# Nanobody variants against a putative pterin-4-alpha-carbinolamine dehydratase

The starting design is a nanobody (VHH) that sits on a mostly helical face of its target, a putative bacterial pterin-4-alpha-carbinolamine dehydratase. All structures and outcomes here are computed rather than measured, and real binding may differ.

Target sequence: MDQDLQHAHCVPCEGGVAPLDAERVGLLLRSLSQWQVAGQAIRREFRFKNFYETMAFVNAVAWISHREDHHPDLELGYNRCVVHYSTHAIGGLSENDFICAARVDALLT

Starting binder: QLQLVESGGGLVQAGGSMRLSCAASRNISFVFMGWHRQAPGKQRELVAKILLKITEYADSVKGRFTISRDNTKNTVYLQMNSLKVEDTAVYYCAADVGGELRTYWGQGTQVTVSS

Modelled complex:
Amino acid sequence: MDQDLQHAHCVPCEGGVAPLDAERVGLLLRSLSQWQVAGQAIRREFRFKNFYETMAFVNAVAWISHREDHHPDLELGYNRCVVHYSTHAIGGLSENDFICAARVDALLT
Amino acid sequence: QLQLVESGGGLVQAGGSMRLSCAASRNISFVFMGWHRQAPGKQRELVAKILLKITEYADSVKGRFTISRDNTKNTVYLQMNSLKVEDTAVYYCAADVGGELRTYWGQGTQVTVSS
Repeated sequence: MDQDLQHAHCVPCEGGVAPLDAERVGLLLRSLSQWQVAGQAIRREFRFKNFYETMAFVNAVAWISHREDHHPDLELGYNRCVVHYSTHAIGGLSENDFICAARVDALLT
Repeated sequence: QLQLVESGGGLVQAGGSMRLSCAASRNISFVFMGWHRQAPGKQRELVAKILLKITEYADSVKGRFTISRDNTKNTVYLQMNSLKVEDTAVYYCAADVGGELRTYWGQGTQVTVSS
């Protein structure tokens, strides 16, 4: 299994493919310690100094989303952003969710 | 306001390398930064842009140019390798600050690549 998620690229994930099982999710989460499973998604809350920094982060996430053609759901406030990844076509989690999560984490390292 | 000052331009032979710097007057950690260029008789074109750790390049410079930044010095760099005569242009540093409705530009620095 490729453990260097932040350098991997998303692939199209069409319906008819089963979501990742709990064992596989657990393995992928080893490198994403600040992300948590929430229902059929993984999520992480990011905090910033003010709304300018929050929106800059959101725009960088948009760059990732457009490049990878895989998009999160976002909750935004003045100084926070919660990023949620899931794969709606399969009703659960795919490797794309973890790839994009890793790329988002890398924006701030 | 935000001021940008480019430096590092000059004359270089084809195949050579050059690094441009853009010093900003305030913190740029969360600022959309980029380099543009304008050759004589041509429109200004995007060369490279950076936001946080994500970068993008014009096709004509991919593999030869690298944009980077040092947030502790409020400085953005453009490392230009394997320079070609067609890279001759005035290079401009640009910044888009979130929540503002304008692009900030430097005065430009001339890069001339001789054959």

Numbering runs sequentially along each chain, without an antibody scheme. The binder's CDR2 supplies most of the interface, laying L51, L52 and I54 across a largely nonpolar patch that includes target F57, A60, W63 and L107. Binder E56 forms a salt bridge with target R67, while F30 and F32 in CDR1 extend the contact.

Each variant is made from, and compared with, the baseline, meaning the best design so far.

## L51F+L52V

Binder L51 rests on target A56, N59, A60 and W63, and binder L52 on target F57 and L107. Does L51F+L52V improve complementarity at the interface?

No, predicted binding worsens, and the variant has no reliable pose. Enlarging one leucine while shortening the other may spoil the fit, though their effects cannot be separated here.

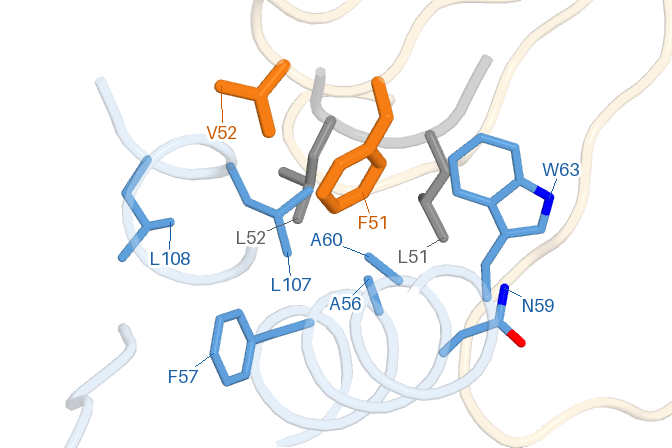
L51F+L52V is shown near target F57, A60, W63 and L107, with old side chains gray, new ones orange and target residues blue. Here and below, any dashes link polar atoms that lie close in one sampled model; only those that persist from model to model count as bonds in the text.

## L52H

Binder L52 lies against target F57 and L107. Is the nanobody a worse binder after L52H?

Yes, it is predicted to bind worse, and its placement becomes uncertain. Histidine's polar ring probably suits these hydrophobic neighbours less well than leucine does.

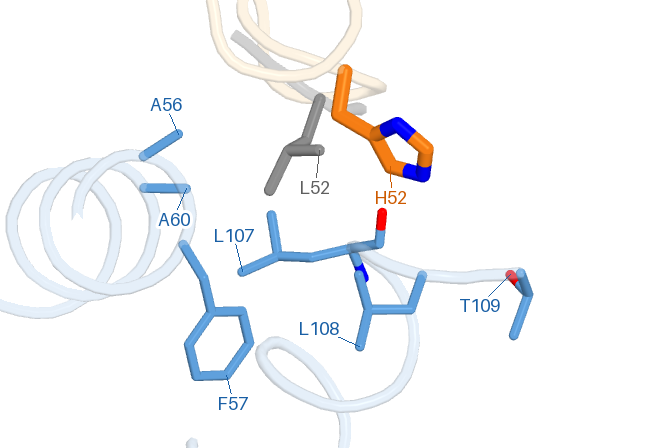
The L52H variant is laid onto the baseline's pose near target F57, L107 and L108.

## F30N+G98E

Binder F30 contacts target F48, E53 and A56, while G98 in CDR3 grazes target Y52. Is it true or false that F30N+G98E and the baseline bind about equally?

False; the variant is expected to bind worse, and no dependable pose emerges. Either the lost aromatic ring or the added negative charge could be responsible.

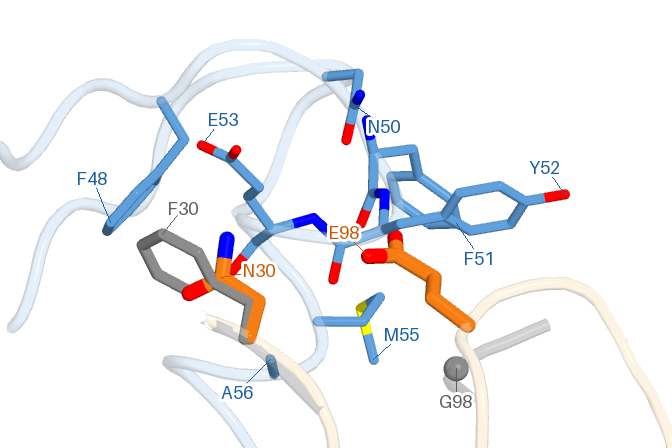
The F30N+G98E variant is laid onto the baseline's pose near target F48, Y52, E53 and A56.

## G98S

Binder G98, lacking a side chain, only brushes target Y52. Is the G98S variant a poorer binder than the baseline?

No, it is predicted to be a better binder and becomes the baseline. S98 now sits against target Y52, suggesting that a small side chain fills space left by glycine. It may also steady the loop.

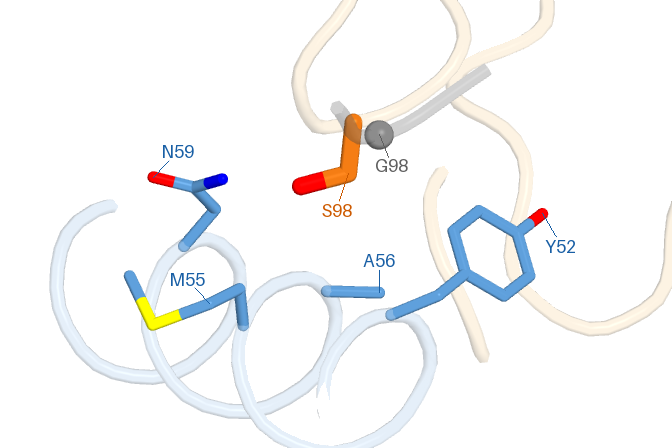
G98S is shown with target Y52, M55, A56 and N59.

## F30S

The ring of binder F30 meets target F48, E53 and A56. Does F30S improve the fit to the target?

No, predicted binding worsens greatly, with no trustworthy pose. Small, polar serine probably cannot replace the broad surface that phenylalanine offers this patch.

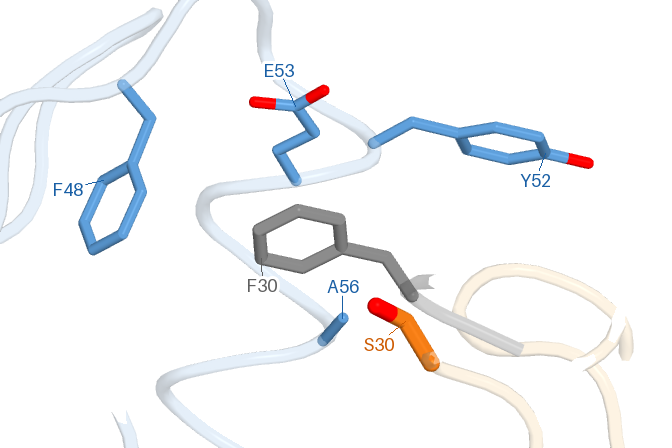
F30S is shown with target F48, Y52, E53 and A56.

## L52V

In this baseline, binder L52 nestles among target F57, A60, L107 and L108. Does the nanobody bind worse after L52V alone?

Yes, its computed binding is far worse, and it cannot be placed reliably. Valine is hydrophobic too, but it is shorter and likely fails to reach as deeply into the patch.

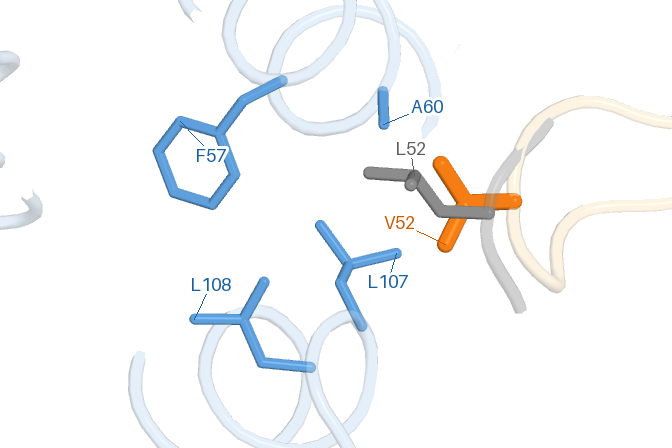
L52V is shown with target F57, A60, L107 and L108.

## I50W

Binder I50 makes only glancing contact with target W63. Is it true or false that I50W and the baseline bind about equally?

True, they are predicted to bind about equally, so I50 stays. W50 also just skims target W63, suggesting that the extra bulk lies mostly outside the interface.

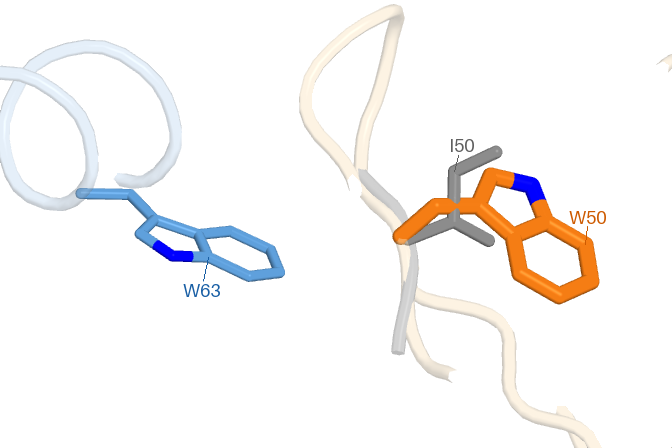
I50W is shown with target W63.

## K49F+K53V

Binder K49 leans on target W63. Binder K53 lies along target L107 and hydrogen-bonds to the backbone of target T109. Is K49F+K53V a poorer binder than the baseline?

Yes, it is modelled as a far poorer binder, without a settled pose. Valine lacks lysine's reach and side-chain hydrogen bonding, and a rigid phenylalanine may fit badly beside target W63. Either mutation could account for the loss.

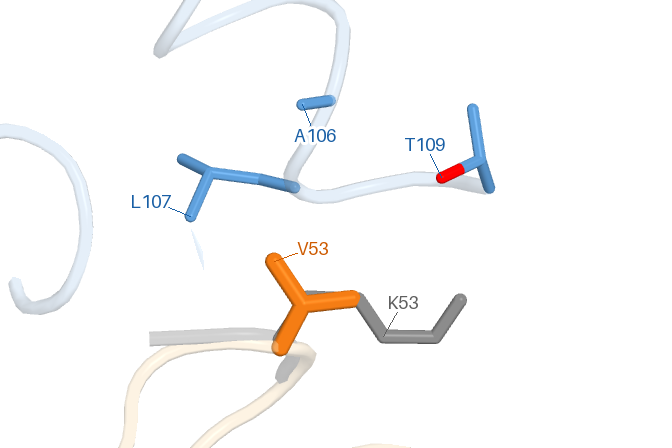
The K53V mutation is shown with target A106, L107 and T109.

## I50L+E56D

Binder I50 grazes target W63, and in this baseline binder E56 both rests against and hydrogen-bonds to that tryptophan. Does I50L+E56D improve complementarity?

Yes, predicted binding improves, and both mutations enter the baseline. L50 still hardly meets target W63, while D56 keeps the packing without the hydrogen bond. These contacts do not explain the gain, and neither mutation can be credited alone.

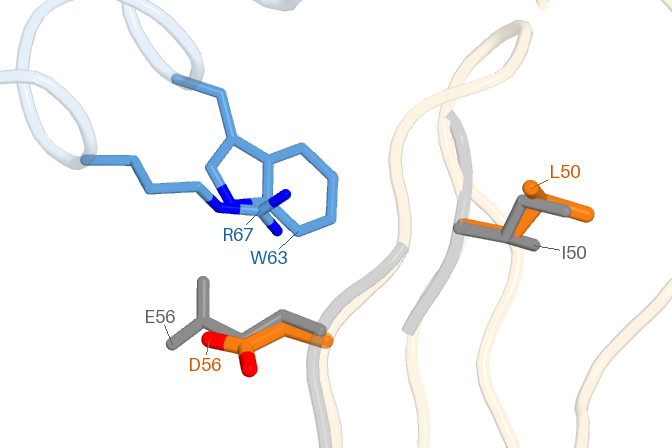
I50L+E56D is shown with target W63 and R67.

## S98W

Binder S98 now lightly touches target Y52, M55, A56 and N59. Is the nanobody a worse binder after S98W?

Yes, it is expected to bind worse. W98 presses against target F51, Y52 and M55, but binder L52 loses contact with target L108. The large ring may gain local packing at the cost of shifting CDR2.

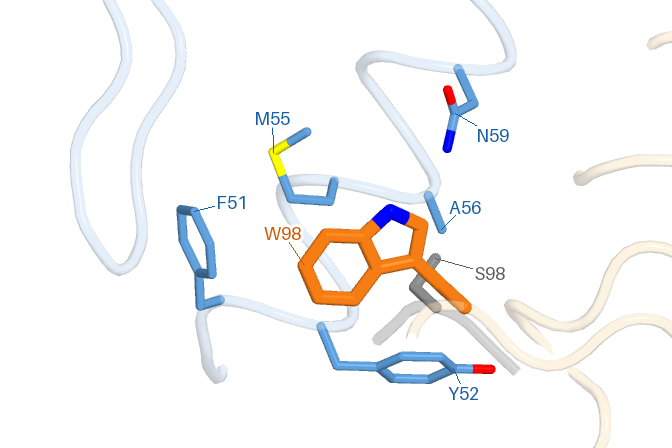
S98W is shown with target F51, Y52, M55 and N59.

## F32W

Binder F32 contacts target W63 in this baseline. Is it true or false that F32W leaves binding about the same?

False; predicted binding is far worse. W32 finds no consistent partner on the target. Binder K53 gains a hydrogen bond to target T109, but binder L51, L52 and I54 lose their packing against target W63, L108 and R67, respectively. Tryptophan seems too bulky here to let CDR2 seat properly.

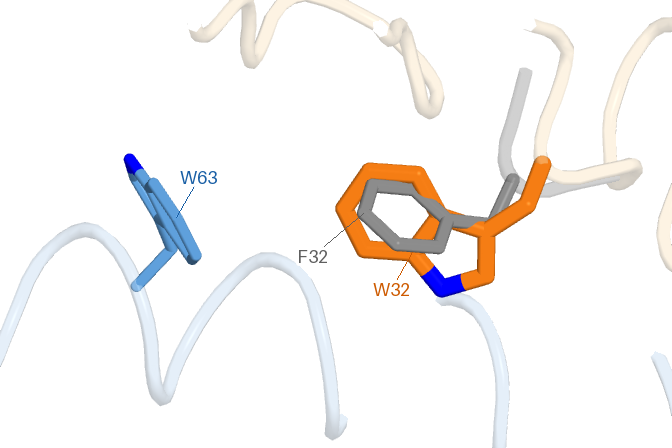
F32W is shown with target W63.

## T55W

Binder T55 hydrogen-bonds through its backbone to target R67. Does T55W improve the interface?

Yes, predicted binding improves, and this variant becomes the baseline. W55 keeps the backbone hydrogen bond, while binder D56 no longer rests on target W63. With no new contact, the reason for the gain is unclear.

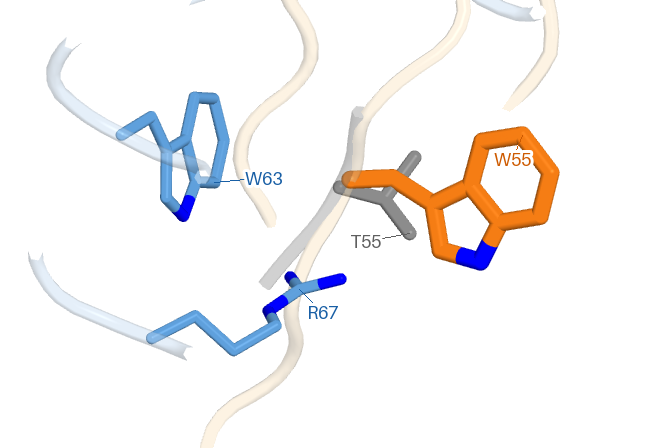
T55W is shown with target W63 and R67.

## L51I

Binder L51 spans target A56, N59, A60 and W63. Does L51I improve complementarity with this helix?

No, computed binding worsens sharply. I51 retains only target A60 and W63, although binder F32 picks up target N59. Isoleucine matches leucine in size but branches nearer the backbone, so shape probably matters here as well as hydrophobicity.

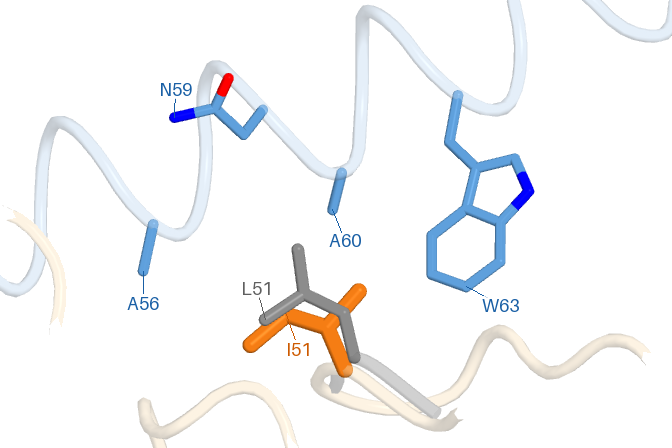
L51I is shown with target A56, N59, A60 and W63.

## F30R+F32N

Binder F30 covers target F48, E53 and A56, and binder F32 meets target W63. Is the nanobody a worse binder after F30R+F32N?

Yes, it is predicted to bind far worse, and its pose is uncertain. Arginine could in principle pair with target E53, but losing both aromatic rings likely outweighs any such benefit. Each mutation's share is unknown.

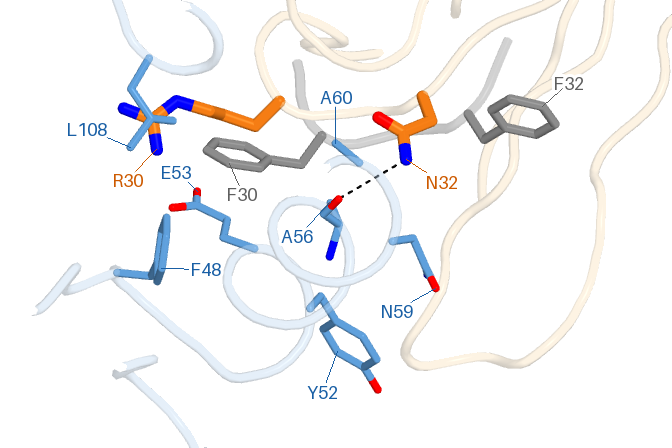
F30R+F32N is shown with target F48, E53, A56 and N59.

## L52Y

Binder L52 is tucked against target F57, L107 and L108. Is it true or false that L52Y and the baseline bind about equally?

False; the variant is expected to bind far worse and has no reliable placement. Tyrosine is probably too large and polar at its tip. Together with histidine and valine, it points to a site that favours leucine's size, shape and nonpolar character.

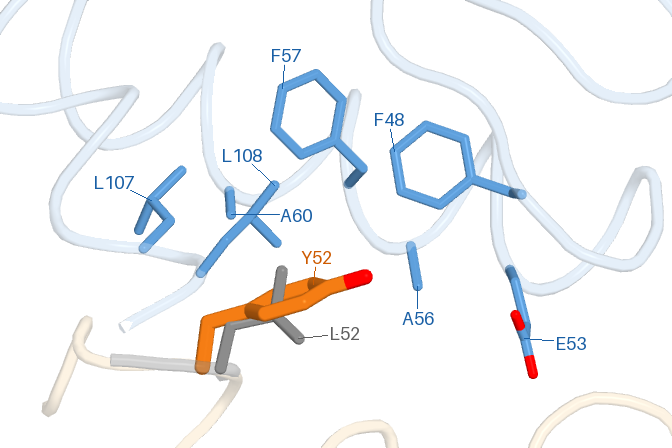
L52Y is shown with target F57, A60, L107 and L108.

## S98N

Binder S98 brushes target Y52, M55, A56 and N59. Is the S98N variant a poorer binder than the baseline?

No, it is predicted to be an equivalent binder, so S98 stays. N98 lies against target Y52 and hydrogen-bonds to target N59. That bond may only repay the cost of removing water from the two amides.

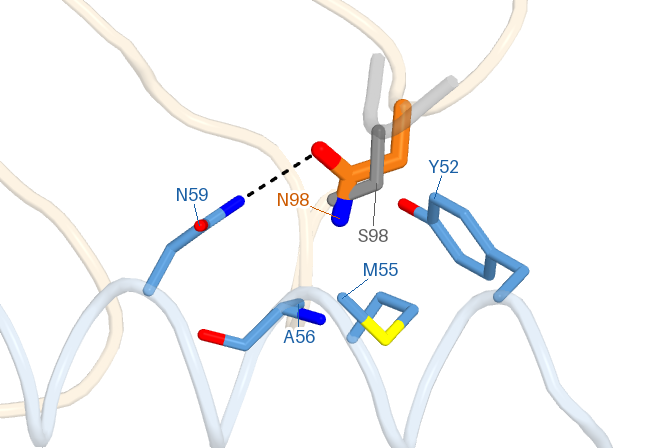
S98N is shown with target Y52, M55, A56 and N59.

## I50L+T55W+E56D+G98S

The best design overall carries these four mutations. It is predicted to bind far better than the starting design, with a confidently modelled interface.

Final binder: QLQLVESGGGLVQAGGSMRLSCAASRNISFVFMGWHRQAPGKQRELVAKLLLKIWDYADSVKGRFTISRDNTKNTVYLQMNSLKVEDTAVYYCAADVSGELRTYWGQGTQVTVSS

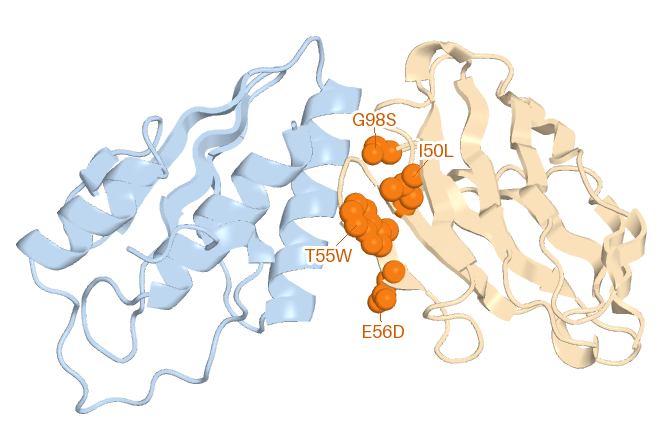
The final complex is shown with the target pale blue, the binder pale orange and the side chains that differ from the start as orange spheres.

## What this target wants from a binder

The predictions favour a closely fitted hydrophobic core in CDR2, with L51 along the target helix from A56 to W63 and L52 against target F57, L107 and L108. Binder I54 also contacts this surface broadly, though no variant tests it. In CDR1, they favour phenylalanine at position 30, beside target F48, and at position 32, beside target W63. Binder K49 and K53 appear worth keeping, but are tested only together.

The binder's edges allow more freedom. Position 98 favours a small polar residue, serine or asparagine. Position 55 bonds through its backbone and fares better with tryptophan than threonine. Position 50 tolerates different hydrophobic side chains, and I50L+E56D helps as a pair.

The predictions disfavour polar replacements for binder F30, tryptophan at 32 or 98, and even conservative changes to L51 or L52. Added contacts at the edge are no guarantee of better predicted binding, especially if they disturb the core.